The binder covered a patch of translation initiation factor 5A made of strands and neighbouring loops, where valine and leucine side chains lay among lysines, aspartates and glutamates.

Target sequence: MTDEGETKKVACSSLKIGSYIVMDGAACKVVDIQVSRPGKHGHAKARITAVGLLDDKKRVEVMPGHDMVDTPIIGKKTAQVLSITGDVANVMDVDTYETFELPIPGELQGQVVEGAQVLYWQVLTERVMKQLK

Starting nanobody and first parent sequence: DVQLVESGGGLVQPGGSLRLSCAASGRTDDISRMGWFRQAPGKEREFIGAIRWYLGETYYALSEKGRFTISRDNSKNTLYLQMNSLRPEDTAVYYCAAEPVGLFKSNFDFDYWGQGTLVTVSS

Computed backbone of the complex, before any changes:
């Protein structure tokens, strides 16, 4: 199965601190929202500050509250480790049987062994190992 | 660049607690992760744990037994290490470190370091 980074659209006004949003093609988490209404008859605008889930880069966008934005659908999935080469595990998703390579994060190196199950996240087009199961 | 200054070290009896602080200044908007390390006399520097600066996700070394807790206060640009149930073997110089923003990596890559604070655990 190819999971090519599912997203859904939500209204900007529905976002809150902790919400997910796609900014500049990157999956991000909202860390600040400042809403203003210029003038009596102006439409509300939101200044949204978010941090990339994969790169930690801060991004800021200003948009009308009624605009629709993309939010990433974060897949929380399980894979079984088939083999390990250096810092990379070859794994198989336990539900779809798809095989792929998954980098082993530093905090898990030495703990991930052949035959183990790991939790990983699917975020847009990327997969990230999160923990042993 | 980023300057890191540790504080809170000192002499403590076994079983005691200490809270270390690391004040960050300079270009702190470029920080991705911050971490704590220690180095006992005659030993290699040892990773204790790290935190994603903005997102708050924490990581601890496999050898960590749950006595230490990492936290941060972004409004004060300060990283903390709470150390409980201290033992004489925890005696070391404790270092704060910061990793700059970049692509998500499997390994930590800390570029900025403080000068360290000494913790002595002794009767």
């Amino acid at each position: 199965m190819t999971d090519e980074g599912e997203t859904k659209k939500v209204a900007c006004s529905s976002l809150k601190i902790g919400s997910y949003i796609v900014m500049d093609g990157a999956a991000c988490k909202v860390v600040d929202i400042q809403v203003s209404r210029p003038g009596k008859h102006g439409h509300a605008k939101a200044r949204i500050t978010a941090v990339g889930l994969l790169d930690d880069k801060k991004r800021v966008e200003v948009m009308p509250g009624h605009d629709m934005v993309d939010t990433p659908i974060i897949g929380k999935k399980t894979a079984q480790v088939l083999s390990i080469t250096g810092d990379v595990a070859n794994v198989m998703d336990v539900d779809t049987y798809e095989t792929f390579e998954l980098p082993i994060p530093g905090e898990l190196q030495g703990q991930v062994v052949e035959g183990a199950q790991v939790l990983y996240w699917q975020v847009l087009t990327e997969r990230v190992m999160k923990q042993l199961k | 660049d980023v300057q890191l200054v540790e504080s809170g070290g000192g002499l403590v009896q076994p079983g005691g607690s200490l809270r270390l602080s690391c004040a960050a200044s300079g270009r702190t908007d470029d920080i991705s992760r911050m971490g704590w390390f220690r180095q006992a006399p005659g030993k290699e520097r040892e990773f204790i744990g790290a935190i994603r600066w903005y997102l708050g996700e924490t990581y601890y070394a496999l050898s960590e037994k749950g006595r230490f807790t990492i936290s941060r206060d972004n409004s004060k640009n300060t990283l903390y290490l709470q150390m409980n149930s201290l033992r004489p073997e925890d005696t070391a110089v404790y270092y704060c470190a910061a990793e700059p923003v970049g692509l998500f990596k499997s390994n930590f890559d800390f570029d900025y370091w403080g000068q360290g604070t000494l913790v002595t655990v002794s009767s």

Residues were numbered sequentially along each chain, with no antibody numbering scheme. All structures and binding outcomes were computed, and none was measured.

The first design carried R52Q+L103R. Binder R52, in CDR2, had hydrogen-bonded to the backbone of target L53 and formed a salt bridge with target D56, despite the nearby positive charge of target K130. Binder L103, in CDR3, had only grazed target L54 and D55. Predicted binding was much weaker, and the complex could not be modelled reliably. Losing the arginine's polar contacts was a plausible cause, but the two replacements could not be separated.

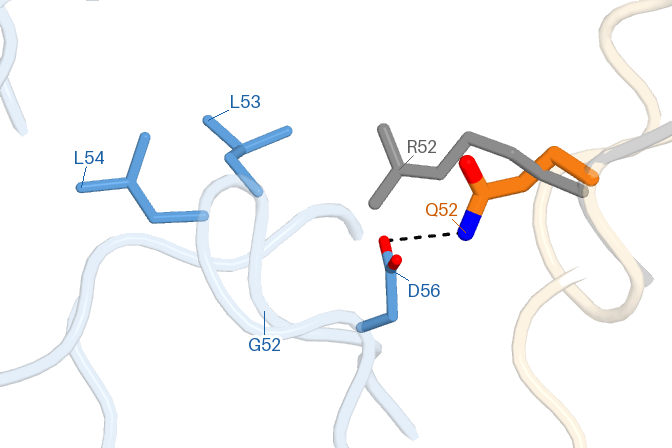
R52Q beside target G52, L53, L54 and D56, with the old side chain gray, the new one orange and target residues blue. Dashes in these pictures mark polar contacts in a single prediction; the text goes by what most predictions agree on, which may be fewer bonds.

Next, R52H alone replaced the arginine that had engaged target L53 and D56. The predicted effect was strongly negative, with no dependable binding arrangement. Histidine is shorter and mostly neutral, so it probably could not supply both the salt bridge and the backbone hydrogen bond.

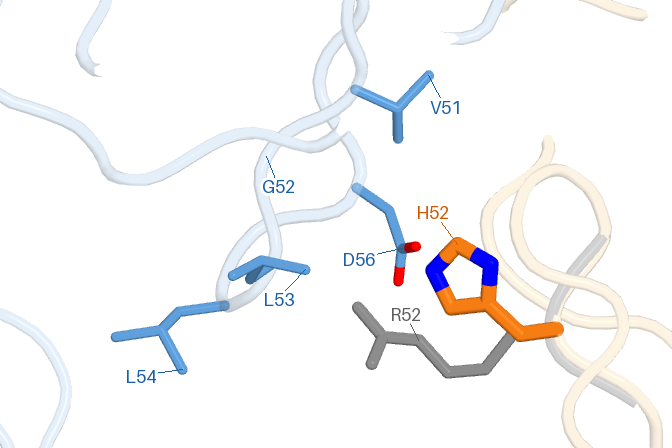
R52H laid onto the parent's pose, near target V51, L53 and D56.

S32Y+R52N+L55I changed the same arginine along with binder S32 in CDR1, which had hydrogen-bonded to target D56, and binder L55 in CDR2, which had rested against target K29 and V51. This design was expected to be a much weaker binder. No convincing complex emerged, perhaps because both polar partners of target D56 had been replaced.

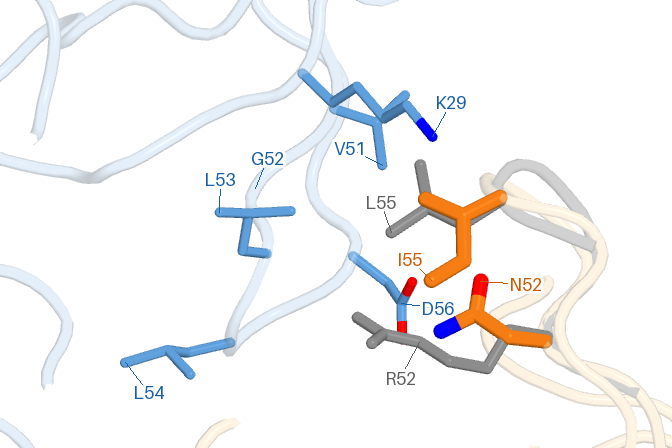
L55I and R52N laid onto the parent's pose, near target K29, V51, L53 and D56.

In S32T+R52Y, both old residues had contacted target D56. Predicted binding was far weaker, and the binder's placement was uncertain. Threonine kept a hydroxyl, whereas tyrosine brought a neutral ring in place of a positive charge, making binder position 52 the likelier cause.

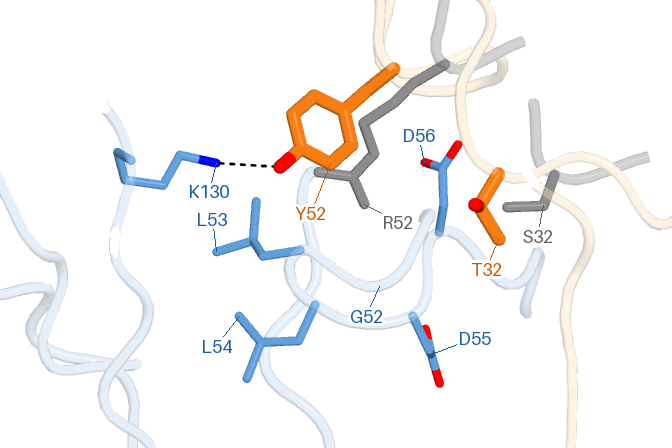
R52Y and S32T with target L53, D55, D56 and K130.

R52K+F104W altered the arginine facing target D56 and binder F104 in CDR3, which had lain against target L54 and V128 and shared a backbone hydrogen bond with that leucine. The predicted effect was again strongly negative, leaving no trustworthy contacts. Preserving a positive charge and an aromatic ring was apparently insufficient, although either replacement could have been responsible.

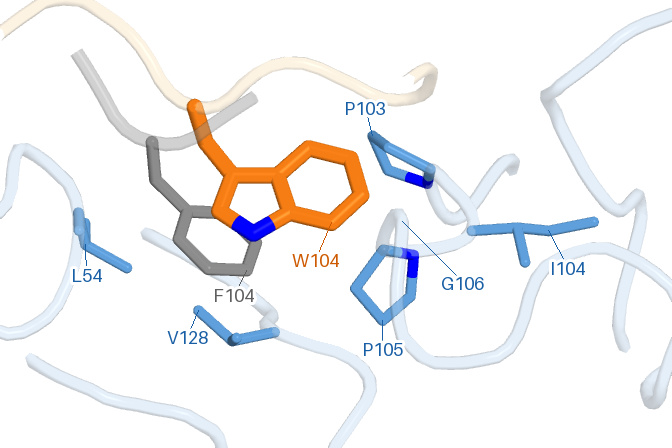
F104W among target L54, P103, P105 and V128.

S32D+L55F+Y59W replaced the serine bonded to target D56, the leucine against target K29 and V51, and a CDR2 tyrosine against target E107. The result was expected to be a far weaker binder, and it could not be placed with confidence. An aspartate near target D56 might have been repelled, and the larger aromatic side chains might have crowded the interface.

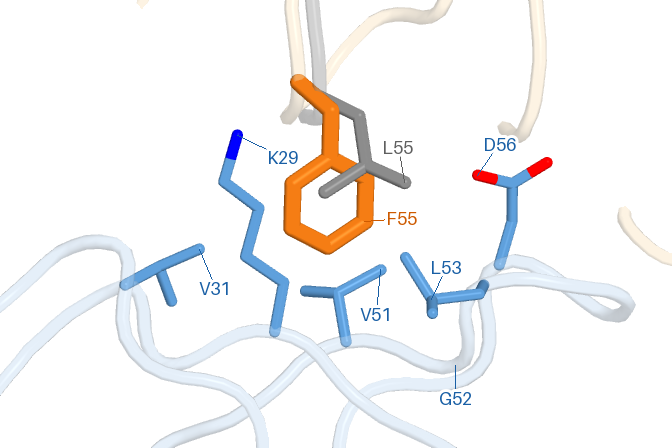
L55F laid onto the parent's pose, beside target K29, V31 and V51.

S32G+V101P changed the serine at target D56 and a CDR3 valine that had touched target K57. Predicted binding was stronger, and this design became the parent sequence. Binder G32 kept only marginal contact with target D56, while binder P101 lay against both target D56 and K57. Binder G102 gained a backbone hydrogen bond with target D55, and binder L103 settled against target L54. Proline may have held CDR3 in a suitable shape, though its contribution was not isolated.

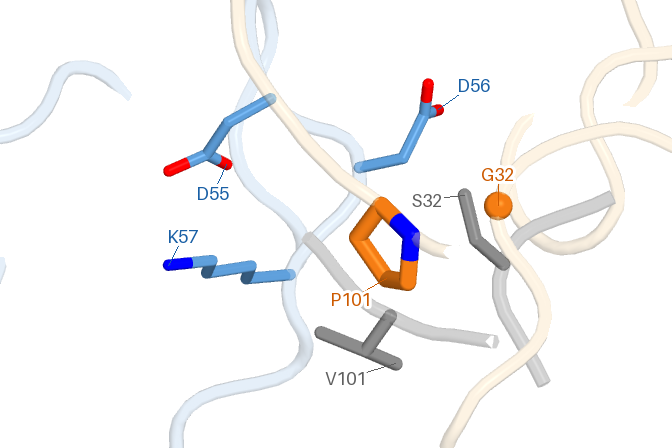
V101P and S32G next to target D55, D56 and K57.

L103R was then made alone, replacing a leucine that now rested on target L54 and D55. The predicted effect was positive, and the replacement joined the parent sequence. The arginine had no consistent target partner. However, binder K105 gained a salt bridge with target E126 and contact with target V128, and binder N107 gained a backbone hydrogen bond with target I104. The benefit therefore seemed indirect, perhaps through a rearranged CDR3. It also pointed to R52Q as the likely liability in the first design.

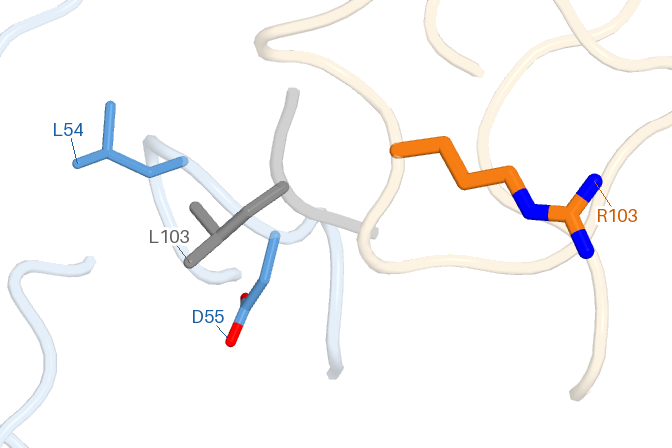
L103R beside target L54 and D55.

G32L+N107S replaced the glycine that skimmed target D56 and a CDR3 asparagine that had hydrogen-bonded to target D87, touched target Q109 and paired backbones with target I104. Predicted binding became much weaker, with no reliable model of the complex. Leucine may have been too bulky for the glycine's place, or serine too short to reach the asparagine's partners.

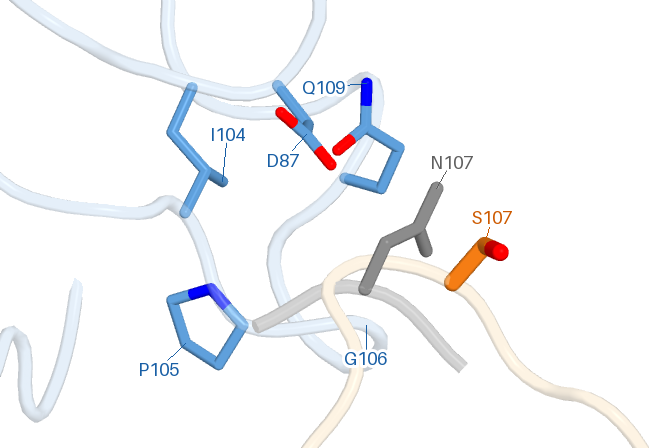
N107S with target D87, I104 and Q109.

R52V+G102H+F108L changed the arginine at target L53 and D56, the glycine bonded to the backbone of target D55, and a CDR3 phenylalanine lying on target G106 and E107. The predicted effect was large and negative. In a shifted pose, binder V52 merely touched target D56, binder H102 brushed target L54 and D55, and binder L108 had no lasting contact. New salt bridges, from binder R33 to target D56 and binder E57 to target K29, apparently did not offset the losses, which included the bridge to target E126.

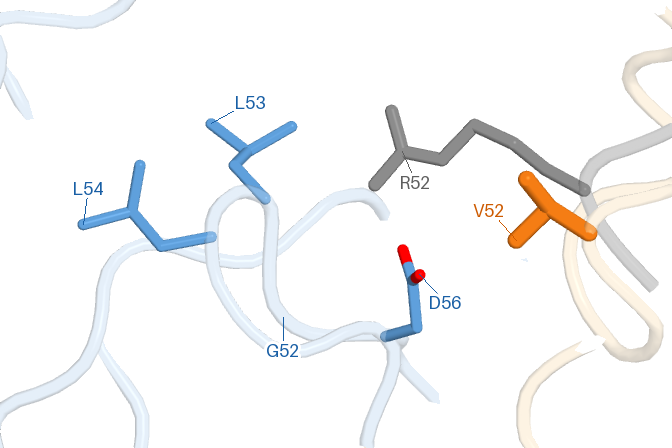
R52V near target G52, L53, L54 and D56.

R52K alone put lysine in place of the arginine bonded to target L53 and D56. This design was expected to be a much weaker binder. The pose moved, the lysine paired with target E107 instead, and binder P101 and F104 lost contact with target D56 and L54, respectively. The site seemed to need arginine's reach and its broad hydrogen-bonding guanidinium group in addition to charge, consistent with every replacement tried there.

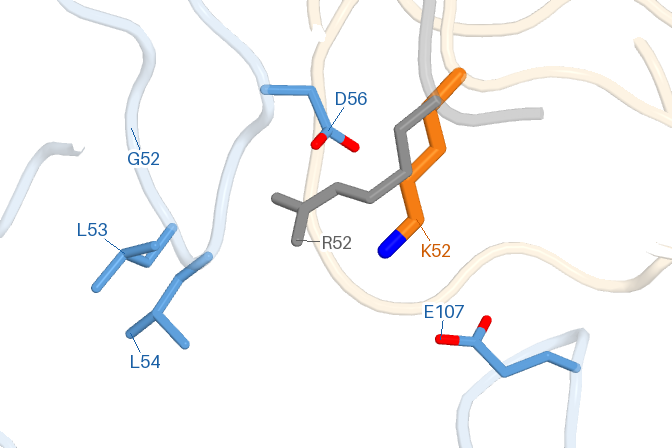
R52K with target L53, D56 and E107.

Before R33H+L55H+G102Y, binder R33 in CDR1 had formed a salt bridge with target E107, binder L55 had covered target K29 and V51, and binder G102 had bonded to target D55. Predicted binding was far weaker, and no credible pose was found. Lost charge, poorer nonpolar packing or bulk at the glycine could each have contributed.

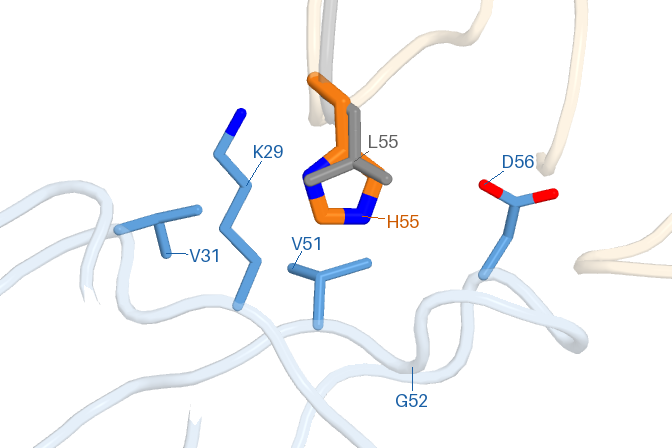
L55H laid onto the parent's pose, near target K29, V31 and V51.

K105R+F108N replaced the lysine at target E126 and V128 and the phenylalanine on target G106 and E107. Predicted binding was essentially unchanged, and the parent sequence was kept. Binder R105 made a backbone hydrogen bond with target G106, while binder N108 found no regular partner. Binder Y59 and N107 also gained contacts with target G106, which may have balanced the lost salt bridges to target E107 and E126.

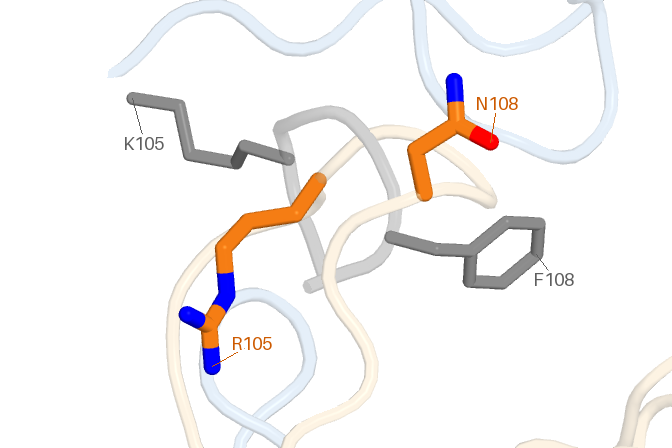
K105R and F108N with the old binder laid onto the new pose and no target residue close enough to be drawn.

N107Y+F108G replaced the asparagine that had engaged target D87, I104 and Q109, together with the ring on target G106 and E107. The predicted effect was negative. The binder shifted, its Y107 hydrogen-bonding to target Q111 and the backbone of target E107, and its G108 making no stable contact. CDR3 lost contacts with target L54, E126 and V128, which probably outweighed the new bonds.

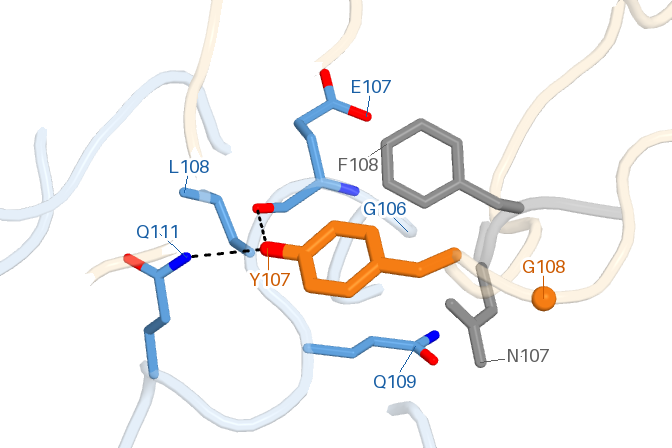
N107Y and F108G near target G106, E107, Q109 and Q111, with the old binder laid onto the new pose.

G32H+K105Y+S106F altered the glycine near target D56, the lysine at target E126 and V128, and a CDR3 serine that had shared a backbone hydrogen bond with target G106. This design was expected to be a far weaker binder, and its position on the target was unresolved. Three new rings may have crowded the interface, but their effects could not be told apart.

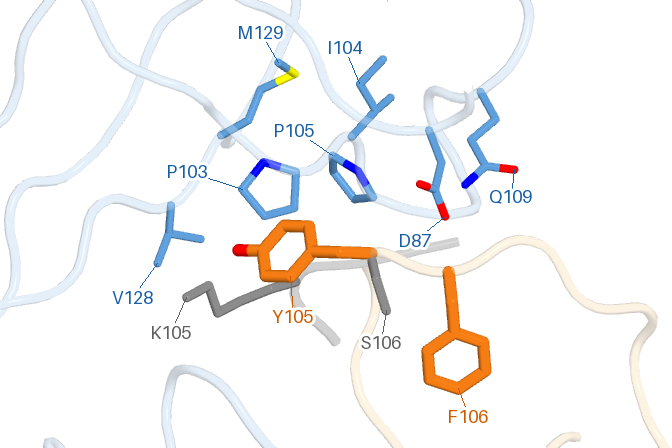
K105Y and S106F among target D87, I104, P105, Q109 and V128.

L55A+P101Y+F104R changed the leucine on target K29 and V51, the proline on target D56 and K57, and the phenylalanine on target L54 and V128. The predicted effect was roughly neutral, so the parent sequence stayed. In an altered pose, binder A55 grazed target V31 and V51, binder Y101 touched target K57, and binder R104 had no persistent partner. Salt bridges from binder D29 to target K58 and binder E57 to target K29 may have compensated for reduced packing.

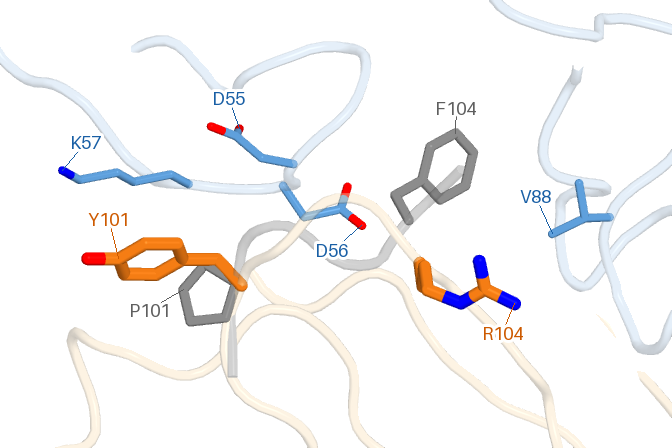
F104R and P101Y with target D55, D56, K57 and V88, the old binder laid onto the new pose.

Y54M+F104H+F108D replaced a CDR2 tyrosine against target V51 and K58, the phenylalanine on target L54 and V128, and the one on target G106 and E107. Predicted binding was stronger, and all three replacements entered the parent sequence. The pose shifted: binder M54 kept the tyrosine's partners, binder H104 rested on target P105, and binder D108 brushed target Q109. Binder R103 took over the salt bridge to target E126 from binder K105, and binder E57 paired with target K29, while binder R33 left target E107. This rearrangement may have matched the target's charges better, though no single replacement could be credited.

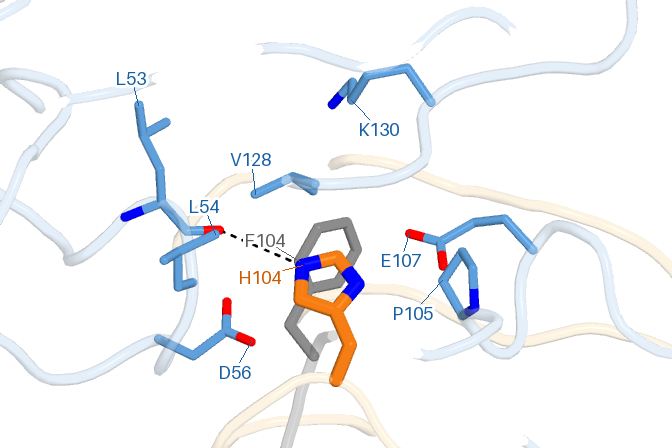
F104H near target L54, P105, E107 and V128.

H104F restored phenylalanine where the histidine had lain on target P105. Predicted binding stayed about level, and the parent sequence was retained. The phenylalanine touched target P103 instead. Either ring seemed able to rest on a proline, suggesting that the preceding gain did not depend on histidine.

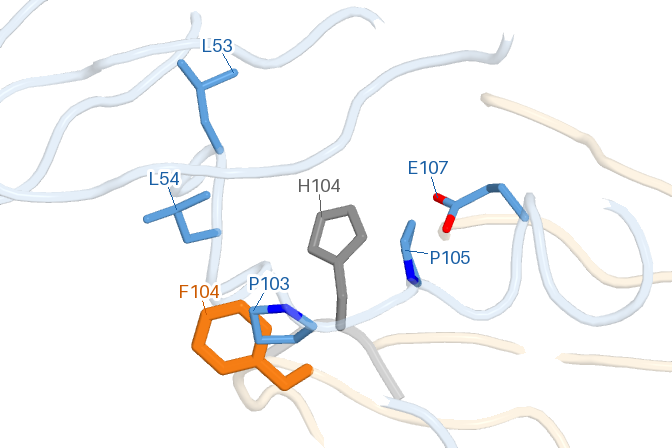
H104F beside target L54, P103 and P105.

The best design overall carried S32G+Y54M+V101P+L103R+F104H+F108D. It was expected to be a much stronger binder than the start, and its interface was modelled with moderate confidence.

Final sequence: DVQLVESGGGLVQPGGSLRLSCAASGRTDDIGRMGWFRQAPGKEREFIGAIRWMLGETYYALSEKGRFTISRDNSKNTLYLQMNSLRPEDTAVYYCAAEPPGRHKSNDDFDYWGQGTLVTVSS

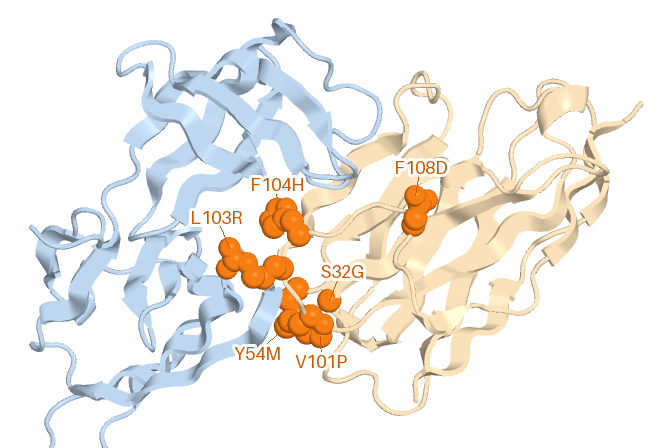
The whole final complex, with the target pale blue, the binder pale orange and side chains that differ from the start as orange spheres.

Above all, the predictions favored arginine at binder position 52, bonded to target D56 and the backbone of target L53. Every design that replaced it, even with lysine, had far weaker predicted binding. Around it, the favored CDR2 laid nonpolar M54 and L55 over target V51 and the neighbouring lysines, paired acidic E57 with target K29, and set aromatic Y59 on target G106 and E107.

In CDR3, the predictions favored P101 against target D56 and K57, introduced together with G32 in CDR1, and a positive R103, which ultimately reached target E126. The best design also kept binder G102 on the backbone of target D55 and polar N107 at target G106 and Q109. Binder position 104 accepted histidine or phenylalanine, and position 108 did not need a ring. Bulky side chains at binder positions 32 and 102, rings at 55 and replacements of N107 looked best avoided, although each was tested only alongside other changes.